# Nanobody variants against a RelE toxin

The starting design was a 124-residue nanobody (VHH) modelled against the addiction module toxin RelE from the Parcubacteria group.

Target sequence: MASVKWSGSALQDLEKLDKVIGKRIVEKVGWLEQNFFDIVPERLHRDLRDLYKLRVGDYRAVYSVNQGLIIIEKVGHRRDIYK

Starting design: EVQLVESGGGLVQPGGSLRLSCAASGFTLSSSDVIGWVRRAPGKGEELVARLILLVDITSYADSVKGRFTISADISKNTAYLQMNSLRVEDTAVYYCAKQSMQYFSLRFNADYWGQGTLVTVSS

Predicted starting complex, target first:
């Protein structure tokens, strides 16, 4: 139902992470794809209306949504995700 | 020319093992690739039997082969593999290697490139 695309930047972010963390993030993104229409997306920041976050432990996958397409824009530790 | 070339198929008895190879030619397999093995049995549709997400080393398998088949890849040899153990008559099929970019990863396997297939026959 929903579809996922990974930005080049997000793939570079993912490649830099420890493999265990990367696996958990990819699995959670798979969960998001399957369940997107059953959840309320969590905004990345209250002032950024177009960006949402997916929590994976201390890590975040930042995504946007365009007409049923989920675009993973950035991946990183919660302390670094705004940089 | 960009190709995926399967090999290693053949006739095997039930309970036997085979290892299929999928050699990439004309391009280099990279960590951004997703590799799949799809089989087609006579009179039946396509079944994705195994998938490997190279970037994060995640494997998944069809329930029909879980515990018996193992997908792997060796990027230095530009080759992916499917180890098939404890083969059954119902595993008889043409096996295709396929690849997809991680950029377009989804729960459904939508391959960019397909091999020509290698026949596996499991018969006593």
């Amino acid at each position: 139902m929903a579809s996922v695309k990974w930005s080049g930047s997000a793939l570079q972010d993912l490649e830099k992470l420890d493999k265990v963390i990367g696996k958990r993030i990819v699995e959670k993104v798979g969960w998001l794809e399957q369940n997107f229409f059953d959840i309320v997306p969590e905004r990345l920041h209250r002032d950024l209306r177009d960006l949402y976050k997916l929590r994976v432990g201390d890590y975040r996958a930042v995504y946007s949504v365009n007409q049923g397409l989920i675009i993973i824009e950035k991946v990183g530790h919660r302390r670094d995700i705004y940089k | 020319e960009v190709q995926l070339v399967e090999s290693g198929g053949g006739l095997v008895q039930p309970g036997g093992s085979l290892r299929l190879s999928c050699a990439a030619s004309g391009f280099t397999l990279s960590s951004s690739d997703v590799i799949g093995w799809v089989r087609r049995a006579p009179g039946k549709g396509e079944e994705l039997v195994a998938r490997l997400i190279l970037l994060v080393d995640i494997t998944s398998y069809a329930d029909s082969v879980k515990g018996r088949f193992t997908i792997s890849a060796d990027i230095s040899k530009n080759t992916a593999y499917l180890q098939m153990n404890s083969l059954r008559v119902e595993d008889t099929a043409v096996y295709y290697c396929a690849k997809q970019s991680m950029q377009y990863f989804s729960l459904r396997f939508n391959a960019d490139y397909w091999g020509q297939g290698t026949l596996v026959t499991v018969s006593s």

Residues are numbered sequentially along each chain, without an antibody scheme. In the binder's CDR2, Leu55, Val56 and Ile58 lay against a helical surface formed by target Leu11, Leu14, Glu15, Gly22, Lys23 and Val26. In CDR3, Met102 rested on target Trp6, Leu11 and Val26, Gln103 paired backbone to backbone with the target strand at Trp6, Tyr104 leaned on target Lys5, and Leu107 met target Glu33 and Gln34. Ser31 of CDR1 hydrogen-bonded to target Glu15.

All structures and outcomes were computed rather than measured, with each effect taken from a comparison of predicted interfaces. Each trial modified the best design so far, called the incumbent.

## 1. Ile58→Trp and Leu107→Thr

Together, Ile58→Trp and Leu107→Thr were predicted to benefit binding. Trp58 kept target Lys23 but exchanged Val26 for packing and a hydrogen bond with Glu27. Thr107 retained leucine's contacts, added packing on target Gly30 and Glu33, and offered its hydroxyl to Glu33. Binder Met102 lost target Val26. Neither mutation could be credited alone, and both were carried forward.

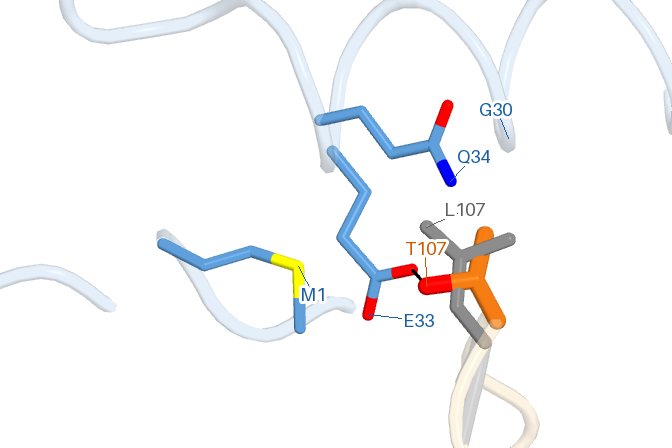
Leu107→Thr with target Met1, Gly30, Glu33 and Gln34; close-ups show the old side chain gray, the new one orange and target residues blue. These views use one predicted model apiece and draw its polar contacts as dashes; some don't hold up in repeat predictions, and the text doesn't count them.

## 2. Trp58→Lys

With Trp58→Lys applied, predicted binding went up. Lys58 packed against target Glu27, giving up tryptophan's hydrogen bond there and its contact with target Lys23. Elsewhere, binder Met102 regained target Val26 and binder Ser106 gained a hydrogen bond to target Glu33. A flexible, positive side chain plausibly suited the neighbouring glutamate. Lys58 joined the incumbent.

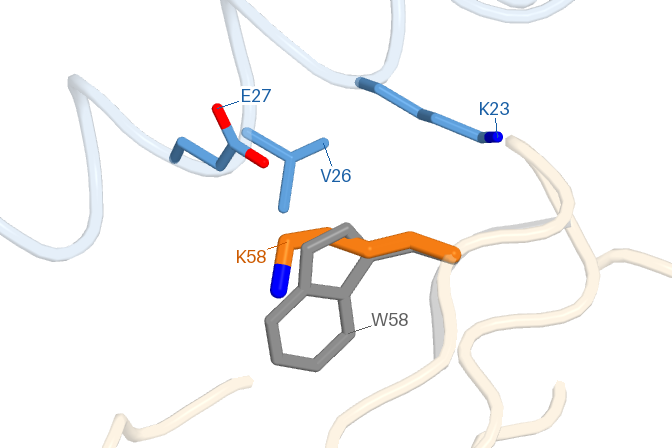
Trp58→Lys with target Lys23, Val26 and Glu27.

## 3. Val56→Trp

The Val56→Trp variant was predicted to be a far weaker binder than the incumbent. Valine had nestled among target Leu14, Gly22, Lys23 and Val26, whereas the variant could not be placed reliably. The shallow hollow over a helical glycine probably had no room for an indole ring. Val56 stayed.

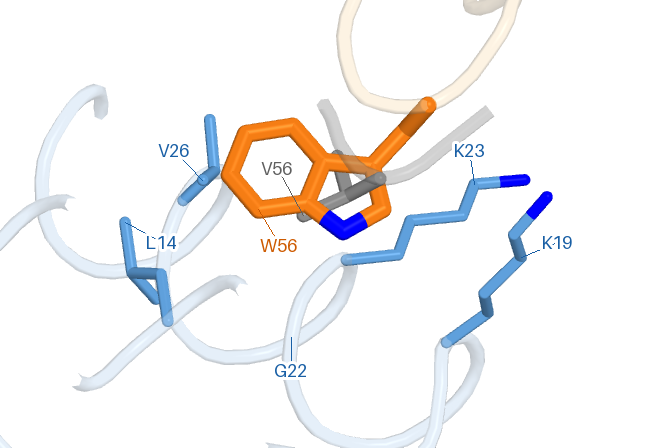
Val56→Trp with target Leu14, Lys19, Gly22, Lys23 and Val26.

## 4. Met102→Trp and Ser106→Phe

For the variant with Met102→Trp and Ser106→Phe, modelled binding deteriorated sharply. Met102 had covered target Trp6, Leu11 and Val26, and Ser106 had hydrogen-bonded to target Glu33. No trustworthy arrangement of the new complex emerged. Either rigid aromatic group might have crowded the interface, but their effects could not be separated, and both were dropped.

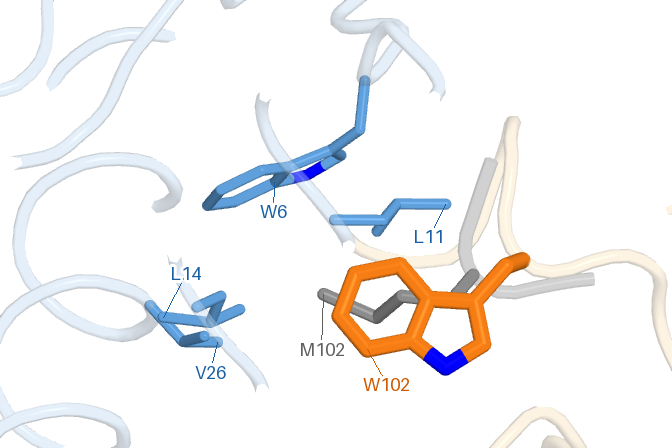
Met102→Trp with target Trp6, Leu11, Leu14 and Val26.

## 5. Lys58→Asn and Met102→Gly

The binder was modified through Lys58→Asn and Met102→Gly, and its predicted affinity fell steeply. Its position on the target became uncertain. Glycine removed the side chain that had covered target Trp6, Leu11 and Val26, while asparagine removed the charge beside target Glu27. Lost hydrophobic packing was a plausible cause, though it was not isolated. The incumbent stood.

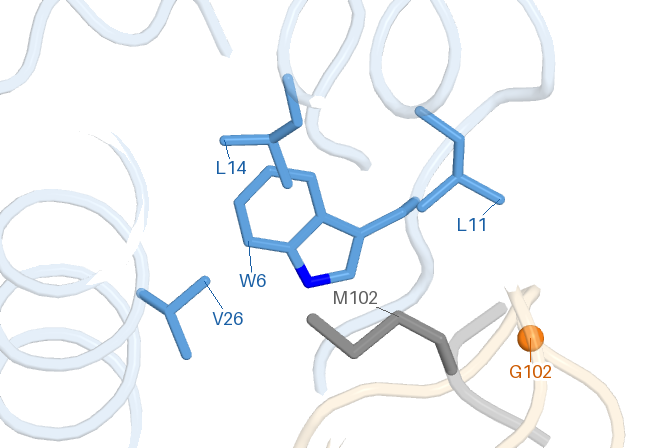
Met102→Gly with target Trp6, Leu11, Leu14 and Val26.

## 6. Ser106→His

In predicted binding, Ser106→His made the design inferior to the incumbent. Histidine lay against target Ser3 instead of hydrogen-bonding to target Glu33, and binder Arg108 lost its packing on target Met1. The small hydroxyl apparently fitted beside the glutamate better than a ring did, so Ser106 was retained.

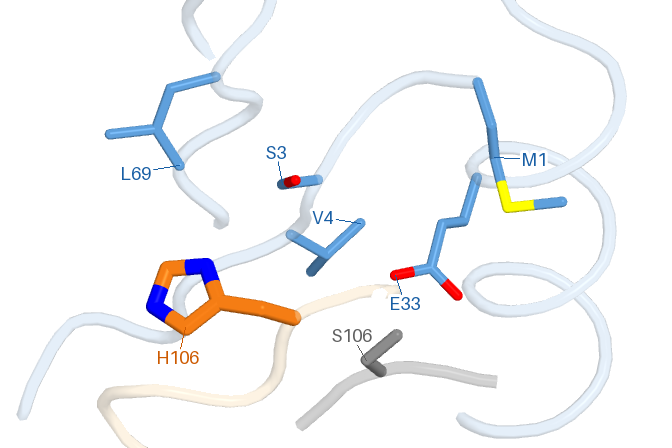
Ser106→His with target Met1, Ser3, Val4, Glu33 and Leu69.

## 7. Leu55→Gln

Leu55→Gln was predicted to be detrimental to binding. Leucine had packed against target Leu14 and Glu15. Glutamine kept the Leu14 contact and formed hydrogen bonds to Glu15 and the backbone of target Leu11, along with a backbone hydrogen bond to target Lys19. These may not have repaid the cost of taking an amide out of water and onto a partly hydrophobic surface. The mutation was discarded.

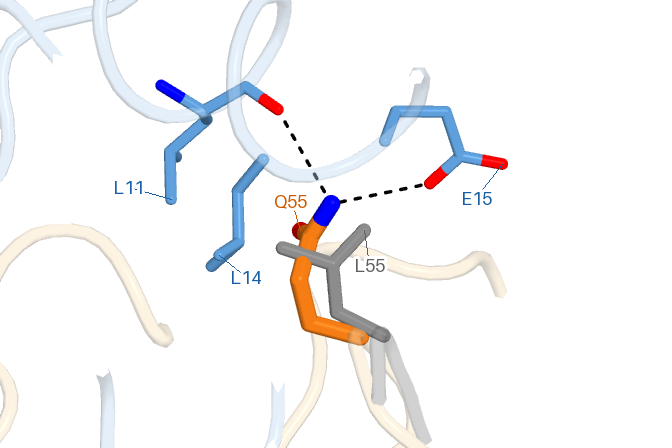
Leu55→Gln with target Leu11, Leu14 and Glu15.

## 8. Ile53→Arg

When Ile53→Arg was applied, computed binding went down a long way. Both side chains at this CDR2 position only grazed target Val26, so direct contacts did not explain the drop. Binder Met102 lost target Leu11, while binder Phe105 gained target Val4, Trp6 and Val29. The long, charged arginine may therefore have disturbed how CDR3 sat. Ile53 was kept.

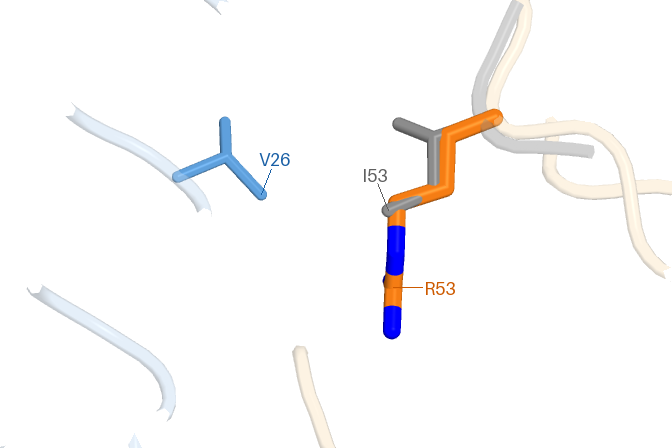
Ile53→Arg with target Val26.

## 9. Asp57→Trp

The Asp57→Trp variant was modelled as a weaker binder than the incumbent. Old and new residues alike made only marginal contact with target Lys23, which left the result unexplained. Losing a negative charge near that lysine, or altering the shape of CDR2, might have contributed. Asp57 remained.

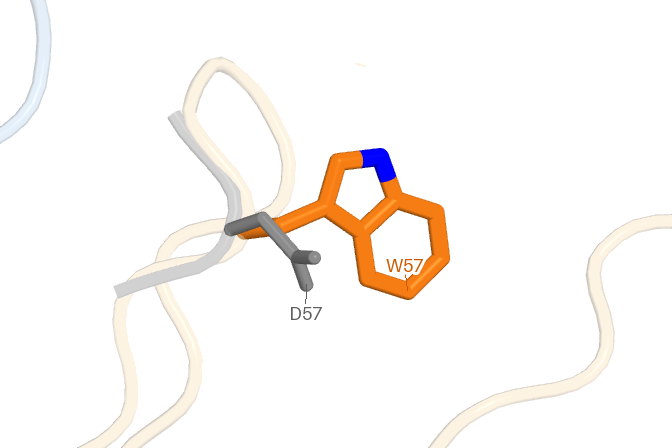
Asp57→Trp, with no target residue close enough to be drawn.

## 10. Gln103→Tyr and Tyr104→Val

With Gln103→Tyr and Tyr104→Val, expected binding deteriorated. Tyr103 preserved the backbone pairing with target Trp6 but packed on target Leu11 in place of Lys5. Val104 only brushed target Val4 and Lys5, where tyrosine had rested against the lysine. Uncovering the aliphatic stem of Lys5, to which both mutations contributed, was a possible cause. Neither was adopted.

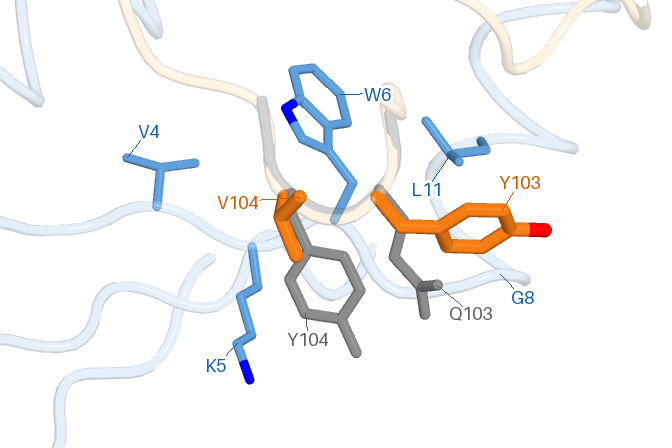
Gln103→Tyr and Tyr104→Val with target Val4, Lys5, Trp6, Gly8 and Leu11.

## 11. Ser31→Phe and Phe105→Pro

After Ser31→Phe and Phe105→Pro, predicted affinity fell. Ser31 had hydrogen-bonded to target Glu15 and Phe105 had lightly touched target Val4, Trp6 and Glu33, but neither replacement held a consistent contact.

The binder also shifted. Its Met102 took over from Gln103 in pairing with the backbone of target Trp6, and its Ser101 gained a backbone hydrogen bond to target Lys5. Met102 left target Val26, and Gln103 moved from target Lys5 to Leu11. This suggested that CDR3 had slipped along the target strand, though either mutation could have been responsible. The incumbent was unchanged.

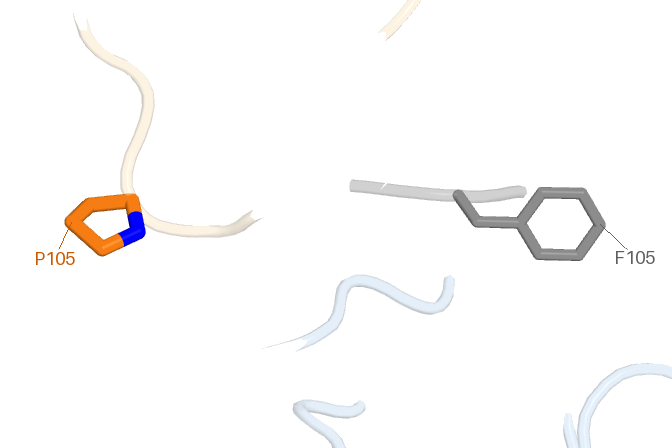
Phe105→Pro, with the old binder laid onto the new pose and no target residue near enough to be drawn.

## 12. Leu55→Arg

Leu55→Arg left the design far inferior to the incumbent in predicted binding. Leucine had sat against target Leu14 and Glu15, and the variant found no dependable placement. Although arginine can pair with glutamate, its length and charge were probably a poor match for the nonpolar part of this site. It was not carried forward.

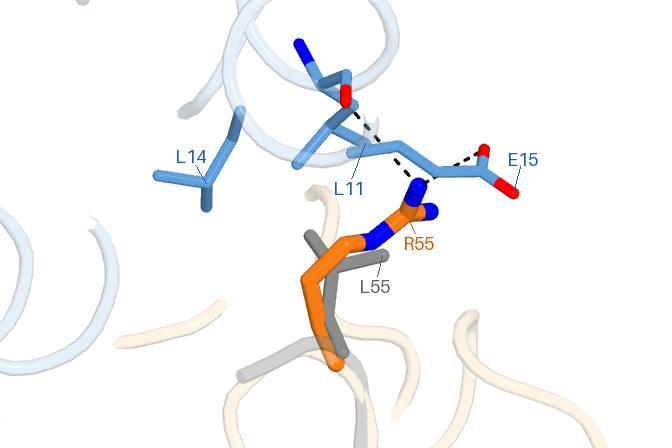
Leu55→Arg with target Leu11, Leu14 and Glu15.

## 13. Leu55→Ile

Leu55→Ile was predicted to be beneficial for binding. Isoleucine kept target Leu14 and Glu15 and added packing on target Leu11 and a backbone hydrogen bond to target Lys19. Leucine had made those contacts in the starting design but not in the incumbent. Branching closer to the backbone seemingly fitted the helical surface better while keeping the site hydrophobic. Ile55 entered the incumbent.

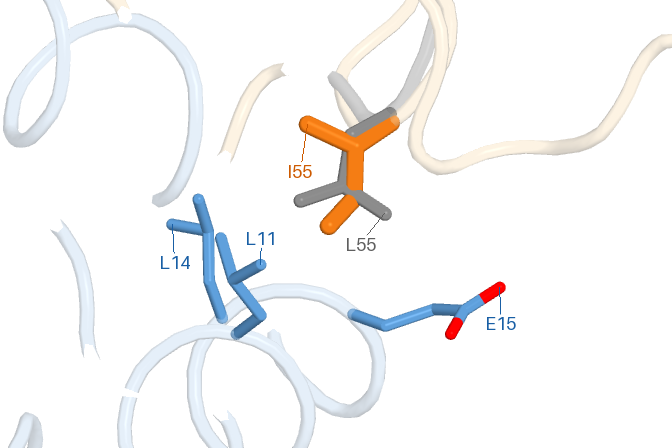
Leu55→Ile with target Leu11, Leu14 and Glu15.

## 14. Thr107→Tyr

With Thr107→Tyr in place, modelled binding went down. Threonine had packed on target Gly30, Glu33 and Gln34, with side-chain hydrogen bonds to Glu33 and Gln34. Tyrosine kept only the packing on Gly30 and Gln34 and the backbone hydrogen bond to Glu33. Its ring was possibly too bulky to sit so close to the helix. Thr107 stayed.

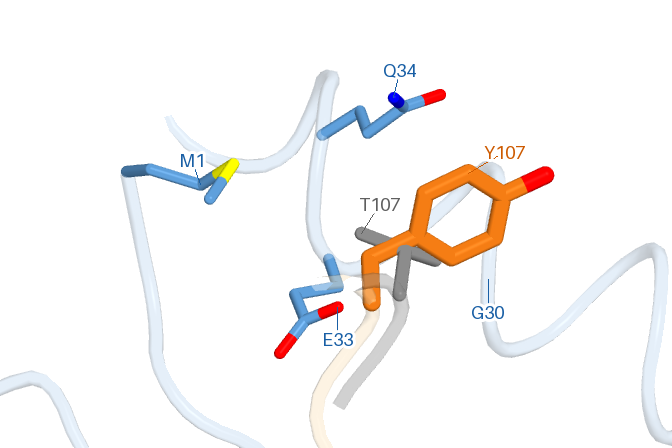
Thr107→Tyr with target Met1, Gly30, Glu33 and Gln34.

## 15. Thr107→Val and Arg108→Met

The variant with Thr107→Val and Arg108→Met was about equal to the incumbent in predicted binding. Val107 kept the same contacts as tyrosine had, while Met108 only skimmed target Met1, on which arginine had packed. Valine resembles threonine without its hydroxyl, so compact shape may have mattered more than side-chain hydrogen bonds, unless Met108 offset a loss. The incumbent was retained.

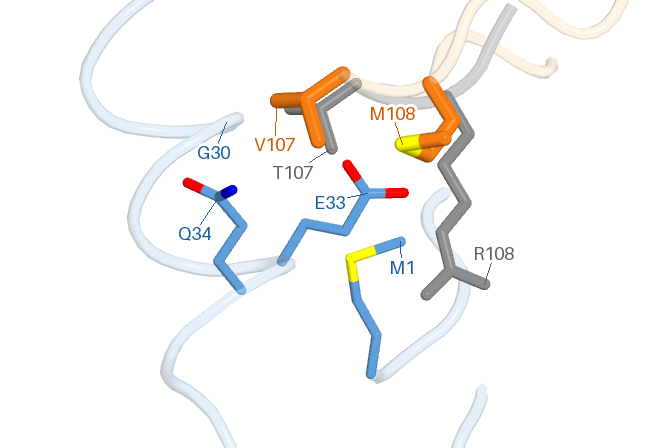
Thr107→Val and Arg108→Met with target Met1, Gly30, Glu33 and Gln34.

## 16. Val56→Glu

For the Val56→Glu variant, computed binding deteriorated greatly. Valine's seat among target Leu14, Gly22, Lys23 and Val26 gave way to no well-defined complex. Burying a carboxylate against leucine and valine likely cost more than the nearby lysine could return. The mutation was rejected.

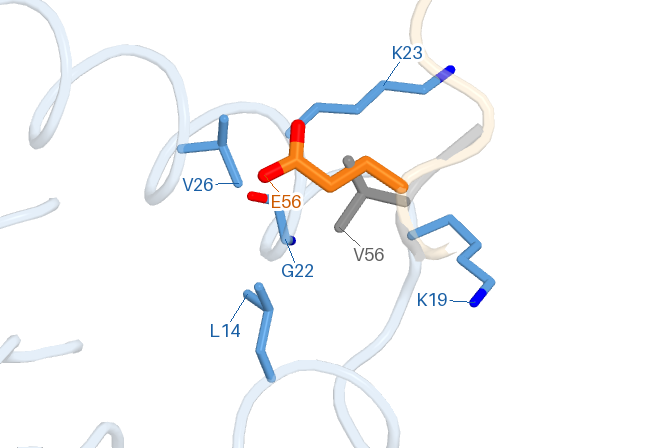
Val56→Glu laid onto the earlier design's pose, with target Leu14, Lys19, Gly22, Lys23 and Val26.

## 17. Val56→Asp

The binder was altered through Val56→Asp, and its expected affinity fell sharply. Again the variant could not be positioned with confidence. Aspartate is close to valine in size, which suggested that the site around target Leu14 and Val26 needed nonpolar character as well as a compact side chain. Val56 was kept.

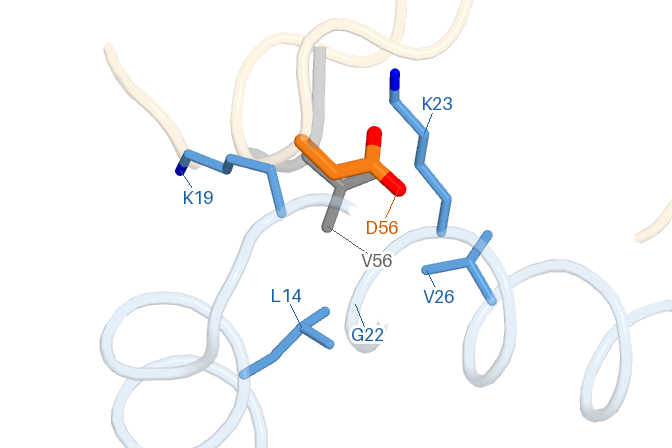
Val56→Asp laid onto the earlier design's pose, with target Leu14, Lys19, Gly22, Lys23 and Val26.

## 18. Thr107→Arg

In modelled binding, Thr107→Arg made the design inferior to the incumbent. Arginine kept the packing on target Gly30 and Gln34 and the backbone hydrogen bond to target Glu33, but showed no salt bridge to that glutamate. Valine and tyrosine had made the same contacts with differing outcomes, so bulk seemed the likelier problem. Thr107 remained.

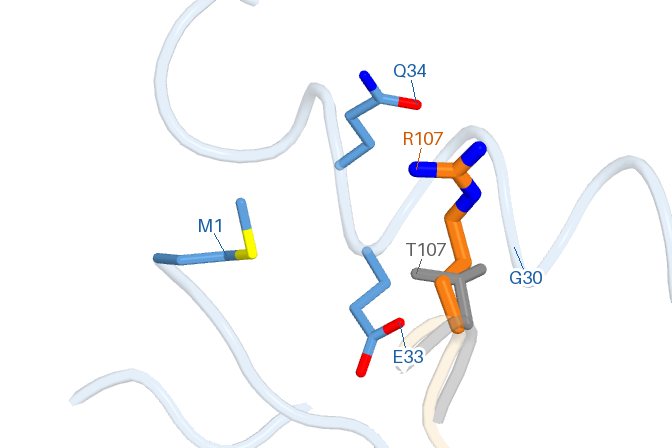
Thr107→Arg with target Met1, Gly30, Glu33 and Gln34.

## The best design

The best design overall was the incumbent from trial 13, which differed from the start by Leu55→Ile, Ile58→Lys and Leu107→Thr. It was predicted to bind far better than the start, and its interface was modelled with moderate confidence.

Final design: EVQLVESGGGLVQPGGSLRLSCAASGFTLSSSDVIGWVRRAPGKGEELVARLILIVDKTSYADSVKGRFTISADISKNTAYLQMNSLRVEDTAVYYCAKQSMQYFSTRFNADYWGQGTLVTVSS

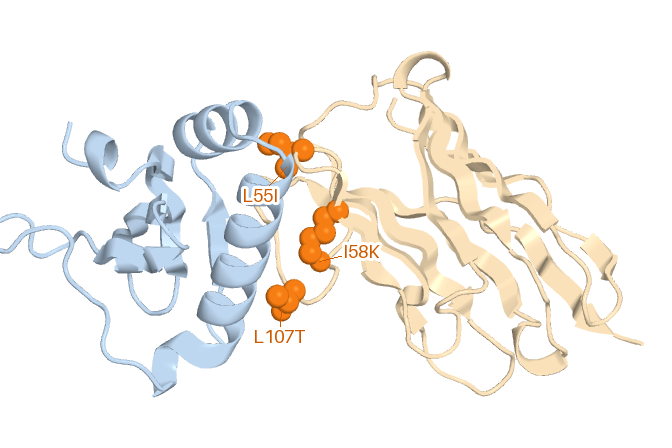
The final complex, with the target pale blue, the binder pale orange and side chains that differ from the start as orange spheres.

## What this target wants from a binder

The predictions favored aliphatic side chains over target Trp6, Leu11, Leu14 and Val26, supplied by binder Ile55, Val56 and Met102. The evidence for Met102 was less direct, since it was changed only alongside other residues.

Around that core, they favored binder Lys58 beside target Glu27, a small hydroxyl at binder position 106 for target Glu33, and a compact, β-branched residue at binder position 107 against target Gly30. Binder Gln103 and Tyr104 held the target strand at Lys5 and Trp6, and binder Ser31 reached target Glu15, though none of these three was tested alone.

On the binder, the predictions disfavored polar or charged residues at 55, bulk or negative charge at 56, and large side chains at 106 and 107, even where a complementary target charge lay nearby. They also favored keeping Ile53 and Asp57, where larger replacements lowered predicted binding despite little direct contact with the target.